The target is a nucleoside phosphorylase domain-containing protein from Spirochaetota.

Target sequence: MGTLFLAATFFEARALLVQNDFIKLKRNLFKRGNDFLFITGIGKSNVIKSLEIFEEMVPEKIVNFGIAGAVSPLEIGSSFIPQQVLSELMLQSNIILKENVLITVELPVSDFSDFRREKRLSDFQDAIFAVDMEAYWISCYSEMFYDLHPVFLKIISDYGSIDFQSQFSNRKEILLKNLSELLFCNI

Starting minibinder: SVKEILRKAVNDWLSGKISKSEILKKLRDIKAENKSAFRDRKLHRSLFDIYVFVKNNRKDALKEIIEKL

Co-folded model of the target and the binder:
């Protein structure tokens, strides 16, 4: 009954596995004492399928870590620890937003300037926005089935899916290094 | 049945008898009180979808899902 670490991809999972004290149990599942690392895959369906495996195992803590796209003017490689995690639909509600807001999208966003305009994000002057594809689903599942609020630890990787694809090779080592440092400082 | 309990809870929220925070708590209580029933993967996923639809105020989706329980 320890920490359940969740990463969407093997690339992101390497940030924790560099500690070299996890034992591989299955392709996507690693263990260190009472702690587990599961590689969920990207998006809602993969997250839900992954968390159903752990329904009978009640973790004390859930940590999702990985990369996120910058909608606000954030630097590549900077840390992003959200105070709020929302779906796109919740931006249409009467919510007061402050500080770091992580928006989970169902489809990749190619251009964050279009996304920022379409979602009227300038209307939320006190908020700083990033985007991922998993965190909202992890949050909802954890709240519903574990009565837990996960910790989310993200490193800014891109300004949209086009930028990510073109620049990933140049950025991957600094992203992984900074994600490992973020994990060590906050676990 | 658990399906009837879920349907009633959702209808109470849709009709305004209980608040959003009350229905979200009630869904967790229903899960906790009926653990064996939610080993059924379809019912488990229906419960999760209901929770998300309540959080997002997706009332039309809720009406559809509770009819198909």
């Amino acid at each position: 009954m320890g920490t359940l670490f969740l990463a969407a991809t093997f690339f992101e999972a390497r940030a924790l596995l560099v500690q070299n004290d996890f034992i591989k149990l299955k392709r996507n599942l690693f263990k260190r004492g009472n702690d587990f690392l599961f590689i969920t895959g990207i998006g809602k369906s993969n997250v839900i399928k992954s968390l159903e495996i752990f329904e009978e195992m009640v973790p004390e803590k859930i940590v999702n870590f990985g990369i996120a796209g910058a909608v606000s003017p954030l630097e590549i490689g900077s840390s992003f620890i959200p105070q709020q995690v929302l779906s796109e639909l919740m931006l249409q509600s009467n919510i007061i937003l402050k500080e770091n807001v992580l928006i989970t999208v169902e489809l990749p966003v190619s251009d964050f300037s279009d996304f920022r305009r379409e979602k009227r994000l300038s209307d939320f002057q006190d908020a700083i926005f990033a985007v991922d594809m998993e965190a909202y689903w992890i949050s909802c599942y954890s709240e519903m089935f574990y009565d837990l609020h996960p910790v989310f630890l993200k490193i800014i990787s891109d300004y949209g899916s086009i930028d990510f694809q073109s620049q990933f090779s140049n950025r991957k080592e600094i992203l992984l290094k900074n994600l490992s440092e973020l994990l060590f400082c906050n676990i | 049945s658990v399906k009837e309990i879920l349907r009633k809870a959702v209808n109470d929220w849709l009709s305004g008898k209980i608040s959003k925070s009350e229905i979200l708590k009630k869904l967790r209580d229903i899960k906790a009180e009926n653990k064996s029933a939610f080993r059924d993967r379809k019912l488990h996923r229906s419960l999760f979808d209901i929770y998300v639809f309540v959080k997002n105020n997706r009332k039309d989706a809720l009406k559809e899902i509770i009819e198909k329980l």

Every structure and binding outcome here comes from computed models of the complex, not from measurement.

Binder Arg28, on helix 2, rests against target Met144. Would you expect Arg28→Thr to help the binder engage the target?

Prediction: No, it should hinder engagement. Threonine hardly reaches the methionine, and binder His44 loses contact with target Glu55. Position 28 probably needs a longer side chain, and the starting design remains the baseline.

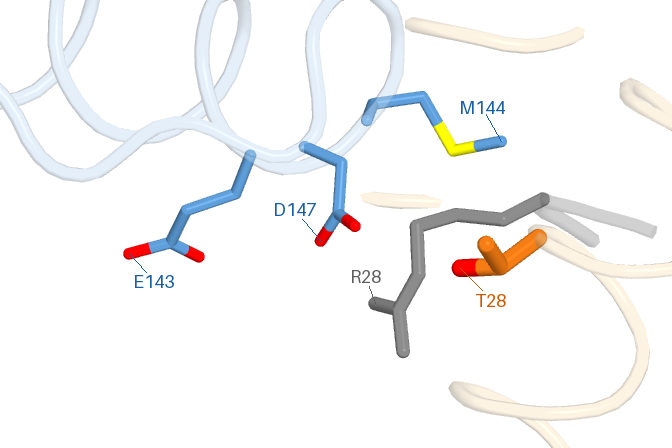
Arg28→Thr, with the old side chain gray, the new one orange, and target Glu143, Met144 and Asp147 blue. In every panel, a dashed line is a polar contact in that particular model; the description keeps to bonds found in a majority of the models.

On helix 4, binder Phe48 sits among target Ile48, Cys140, Tyr141 and Phe145. Does Phe48→Leu improve binding over the baseline?

Prediction: Yes, modelled binding improves. Leucine touches the same residues, although the binder loses the His44 hydrogen bond to target Glu55 and the Asp49 salt bridge to target Lys44. A smaller hydrophobic group may settle more easily into this patch. This variant becomes the baseline.

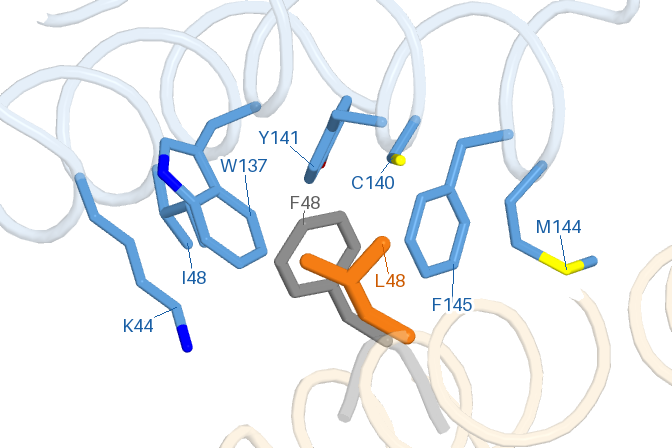
Phe48→Leu among target Ile48, Cys140, Tyr141 and Phe145.

Binder Tyr51, also on helix 4, lies against target Glu143 and Met144 and hydrogen-bonds to the glutamate. Does Tyr51→Lys make this a weaker binder?

Prediction: Yes, far weaker in the model, which cannot place the binder reliably. Lysine might seem a natural partner for glutamate, but the ring's broad packing surface probably matters more. Tyrosine stays.

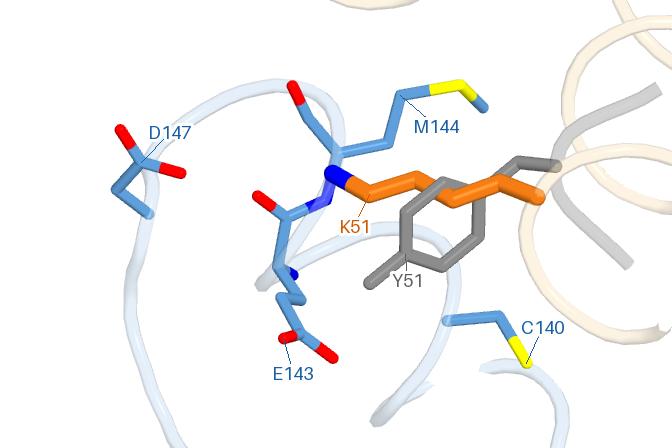
Tyr51→Lys near target Cys140, Glu143, Met144 and Asp147.

Binder Lys31, on helix 2, forms a salt bridge with target Glu55 and touches target Phe145, while binder Lys55, on helix 4, pairs with target Glu143. Should Lys31→Asn with Lys55→Phe help engagement?

Prediction: No, the pair is expected to hinder it and is dropped. Asparagine still meets target Phe145 and phenylalanine finds target Met90, but both salt bridges go, as does binder Val52's contact with target Trp137. The new packing apparently fails to cover these losses.

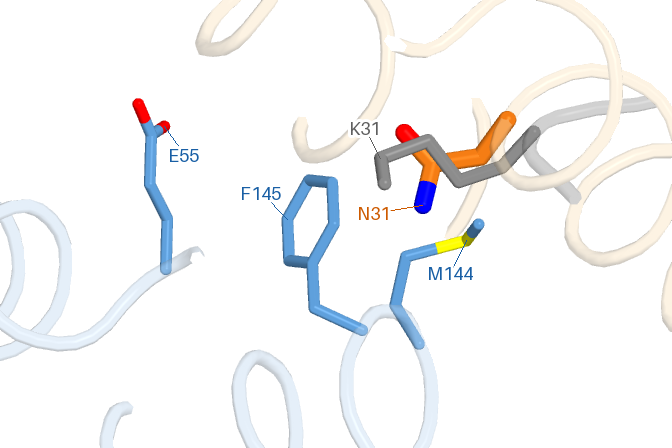
Lys31→Asn near target Glu55, Met144 and Phe145.

In the baseline, binder Arg28 contacts target Met144 and Asp147, and binder Leu47, on helix 4, covers target Met144 and Phe145. Is binding better with Arg28→Ala and Leu47→Ala?

Prediction: No, computed binding declines sharply, so the baseline stands. Both alanines only graze the target, and binder Lys31 trades its salt bridge for a hydrogen bond to the backbone of target Phe145. Methyl groups are probably too small to cover this surface, though neither substitution can be blamed alone.

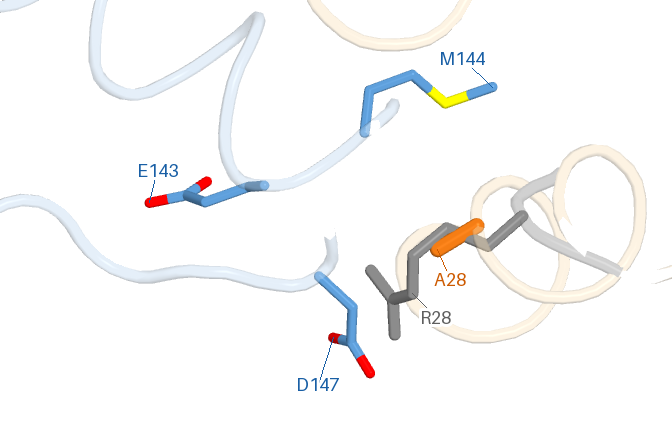
Arg28→Ala near target Glu143, Met144 and Asp147.

Binder Lys31 pairs with target Glu55 beside target Phe145, and binder Arg41, on helix 4, pairs with target Glu52. Do Lys31→Leu and Arg41→Asn weaken the binder?

Prediction: Yes, it is predicted to be much weaker, and neither is kept. Leucine lies against target Met144 and Phe145, while asparagine scarcely reaches target Glu52. Removing both positive charges from beside an acidic stretch may cost more than the added packing returns.

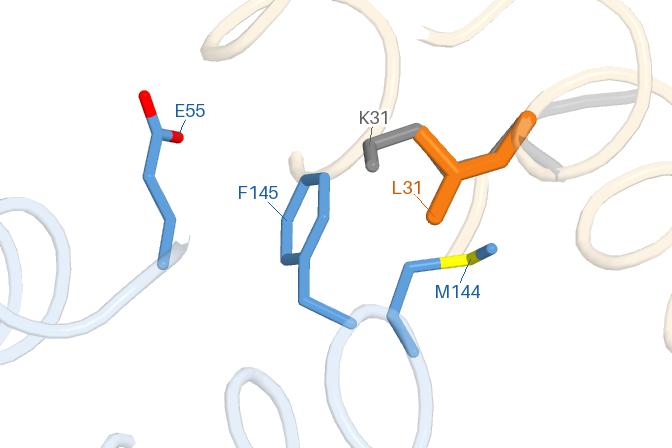
Lys31→Leu near target Glu55, Met144 and Phe145.

Binder Leu27, on helix 2, touches target Met144, and binder Arg45, on helix 4, forms a salt bridge with target Glu52. Would Leu27→Lys with Arg45→Gln help the binder engage?

Prediction: No, it should hinder engagement severely, and the baseline holds. No dependable bound arrangement emerges, so there are no new contacts to read. Placing a charge against methionine and removing an ion pair are both plausible causes.

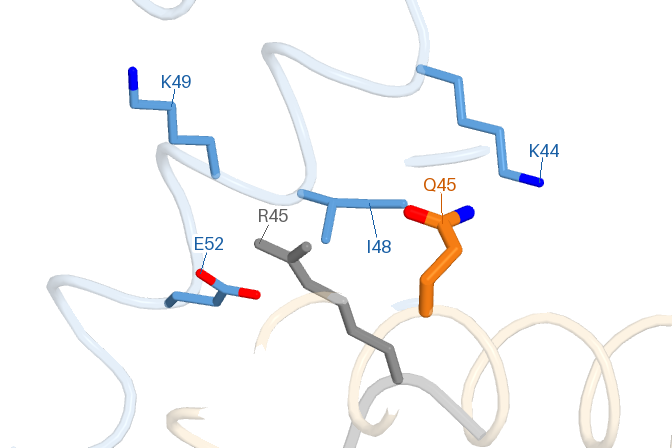
Arg45→Gln near target Lys44, Ile48, Lys49 and Glu52.

Binder Arg28 lies along target Met144 and Asp147, while binder Tyr51 covers target Glu143 and Met144, hydrogen-bonding to the former. Do Arg28→Lys and Tyr51→Phe improve on the baseline?

Prediction: Yes, modelled binding improves, and both carry forward. Lysine keeps the methionine contact and forms salt bridges with target Glu143 and Asp147, although binder Lys31 loses its own. Phenylalanine preserves the ring's packing, suggesting that the hydroxyl is dispensable when lysine engages the glutamate. The credit belongs to the pair.

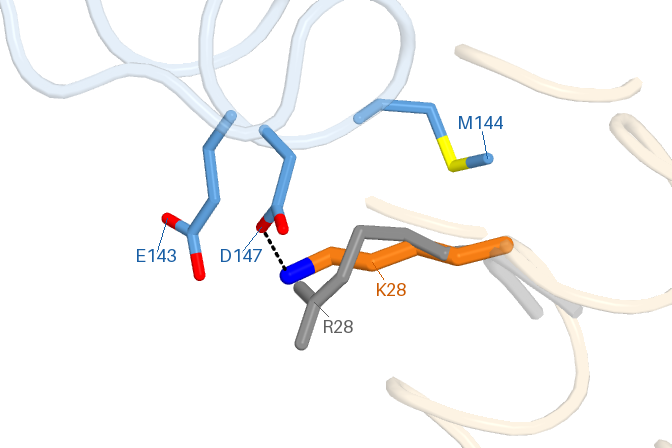
Arg28→Lys near target Glu143, Met144 and Asp147.

Binder His44, on helix 4, touches target Glu52 and Phe145 and hydrogen-bonds to target Glu55 and Tyr141. Binder Leu48 fills the neighboring hydrophobic patch. Do His44→Gln and Leu48→Thr make a weaker binder?

Prediction: Yes, a far weaker one by computation, so both are discarded. Glutamine retains only target Phe145, and threonine only target Tyr141. Binder Leu27 and Leu47 lose contacts too. These polar replacements probably leave the middle of the interface poorly filled.

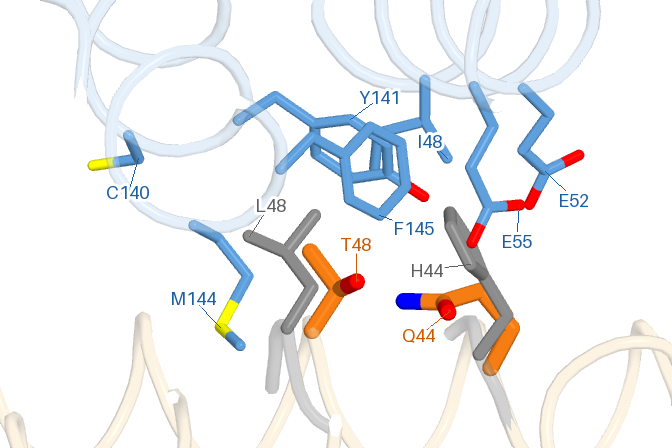
His44→Gln and Leu48→Thr near target Ile48, Glu52, Glu55, Tyr141 and Phe145.

Binder Arg41 and Arg45 both lean on target Glu52, with Arg45 making a salt bridge. Would you expect Arg41→Gln plus Arg45→Tyr to help?

Prediction: No, engagement should suffer greatly, and the arginines stay. Glutamine only brushes target Glu52, and tyrosine packs against target Ile48 instead. Binder Lys28 and Arg39 also lose ion pairs, though binder Lys31 regains its own. This acidic edge seems to favor positive partners.

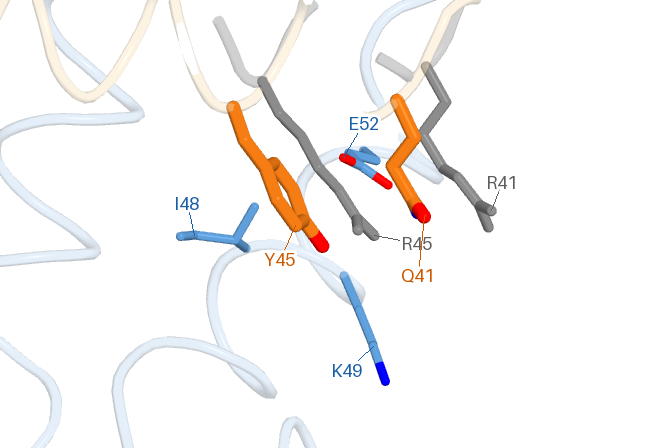
Arg41→Gln and Arg45→Tyr near target Ile48, Lys49 and Glu52.

Binder His44 sits among target Glu52, Glu55, Tyr141 and Phe145, and binder Phe51 covers target Glu143 and Met144. Does binding improve with His44→Lys and Phe51→Gln?

Prediction: No, predicted binding falls steeply, leaving the baseline in place. Lysine pairs with target Glu55 and touches target Phe145, while glutamine meets target Cys140 and Met144. Binder Leu27 and Lys28 both lose that methionine. New polar contacts apparently cannot replace the packing that the rings support.

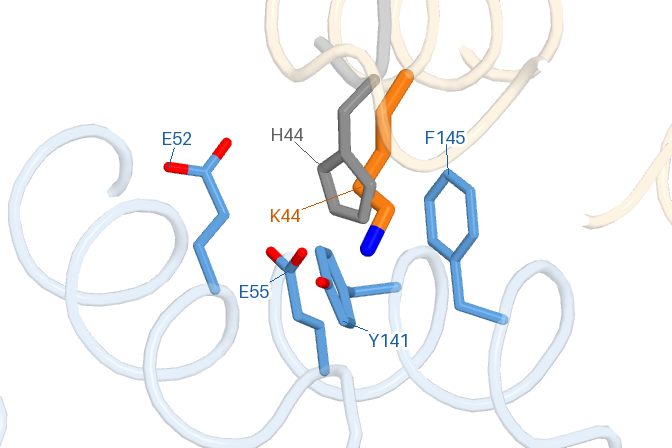
His44→Lys near target Glu52, Glu55, Tyr141 and Phe145.

Binder Val52, on helix 4, touches target Trp137 and Cys140, while binder His44 lies between the target's acidic edge and its aromatic rings. Do His44→Tyr and Val52→Leu weaken binding?

Prediction: Yes, it is expected to be much weaker, and neither is adopted. The model finds no convincing placement for this variant. Both replacements are larger, so crowding is possible, but there are no contacts to confirm it.

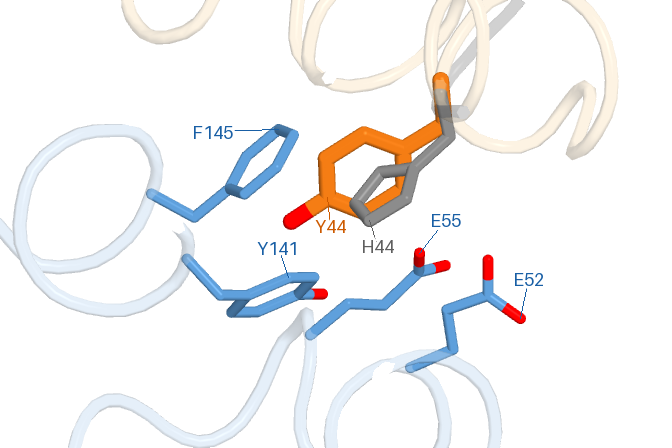
His44→Tyr laid onto the baseline's pose, near target Glu52, Glu55, Tyr141 and Phe145.

Binder Lys31 now touches only target Phe145, and binder Lys59, on helix 5, has no lasting contact with the target. Should Lys31→Tyr with Lys59→His help engagement?

Prediction: Yes, it should help, and this becomes the baseline. Tyrosine rests on target Phe145, while the new histidine finds no regular partner. Binder Phe51 gains target Cys140, and binder His44 loses its contact with target Glu52 and its hydrogen bond to target Tyr141. Ring-to-ring packing is a plausible benefit, but the variant does not separate the substitutions.

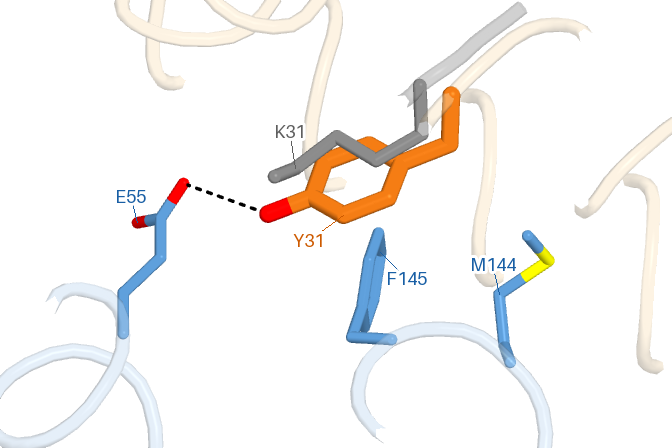
Lys31→Tyr near target Glu55, Met144 and Phe145.

Binder Leu47 lies across target Met144 and Phe145. Compared with the baseline, does Leu47→Val bind better?

Prediction: No, modelled binding is on a par, and leucine stays. Valine reaches both residues, and binder Tyr31 and Leu48 pick up contact with target Met144, while binder Phe51 loses target Cys140. The neighbors may be compensating for the shorter side chain.

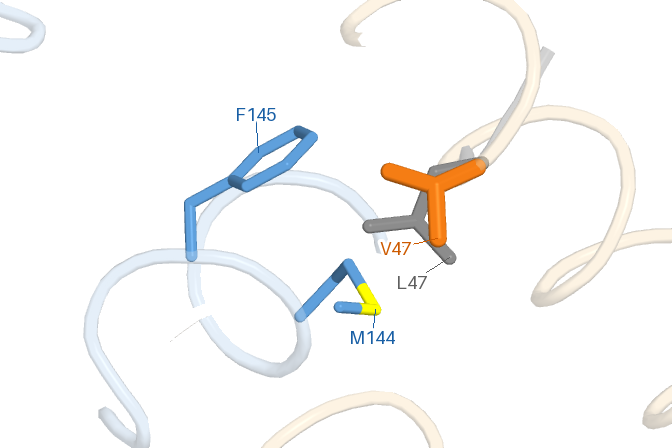
Leu47→Val beside target Met144 and Phe145.

Binder Leu47 still covers target Met144 and Phe145, while binder Arg58, in a loop, just grazes target Leu89. Do Leu47→Phe and Arg58→Met make the binder weaker?

Prediction: Yes, far weaker in the model, so both are set aside. Phenylalanine keeps the same partners, and the new methionine has no consistent one. Despite polar gains elsewhere, binder Leu27 loses target Met144 and binder Lys28 loses its salt bridge to target Glu143. The bulky ring may displace helix 2, though the loop substitution could contribute.

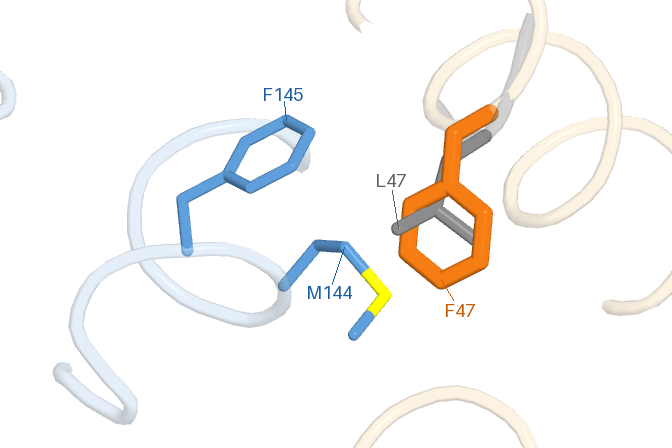
Leu47→Phe beside target Met144 and Phe145.

Binder Arg58 makes only that glancing contact with target Leu89. Would Arg58→His alone help the binder engage?

Prediction: No, computed engagement seems unaffected, and arginine is retained. Histidine likewise only skims the leucine, suggesting that this loop position adds little to the interface.

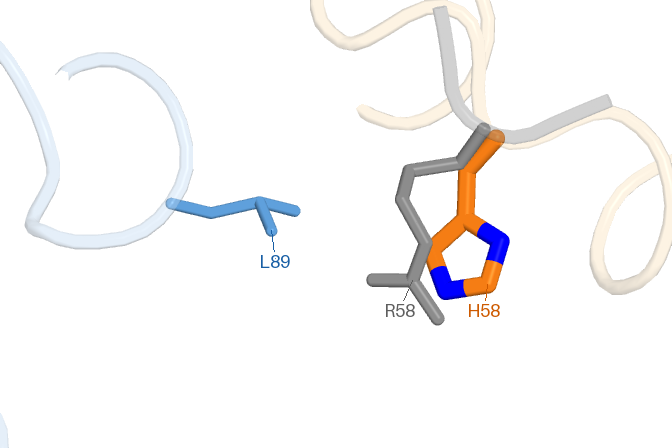
Arg58→His beside target Leu89.

In the current baseline, binder His44 nestles against target Tyr141 and Phe145. Does His44→Leu improve binding?

Prediction: No, predicted binding declines, so histidine stays. Leucine touches target Glu52 and Phe145 but gives up target Tyr141. A compact, flat, polar ring probably suits this boundary between acidic and aromatic residues better.

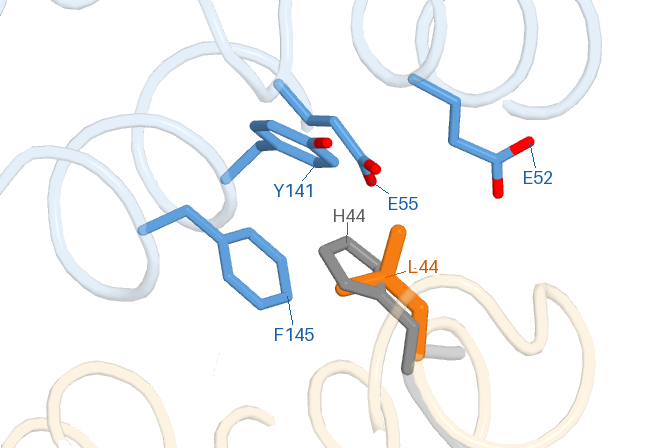
His44→Leu near target Glu52, Glu55, Tyr141 and Phe145.

The best design combines Arg28→Lys, Lys31→Tyr, Phe48→Leu, Tyr51→Phe and Lys59→His. It is predicted to bind far better than the starting design, with a confidently modelled interface.

Final sequence: SVKEILRKAVNDWLSGKISKSEILKKLKDIYAENKSAFRDRKLHRSLLDIFVFVKNNRHDALKEIIEKL

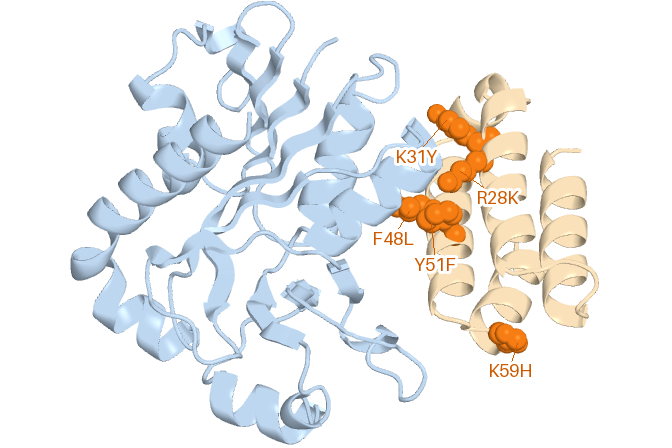
The final complex, with the target pale blue, the binder pale orange and the substituted side chains as orange spheres.

The predictions favor well-sized hydrophobic side chains over target Cys140, Tyr141, Met144 and Phe145. On binder helix 4, that means leucine at 48, leucine or valine at 47 and phenylalanine at 51, flanked by His44 and Val52. Helix 2 extends the cover with Leu27 and Tyr31.

Around that core, the models favor long, positive side chains facing the target's acids: binder Lys28 with target Glu143 and Asp147, binder Arg41 and Arg45 with target Glu52, and binder Lys55 with target Glu143. Binder positions 58 and 59 offer little direct contact.

Although much of the evidence comes from paired substitutions, the predictions argue against short side chains at binder position 28, alanine or phenylalanine at 47, and polar, nonaromatic residues at 27, 48 or 51. They also favor keeping His44 and the arginines that face the target's acidic edge.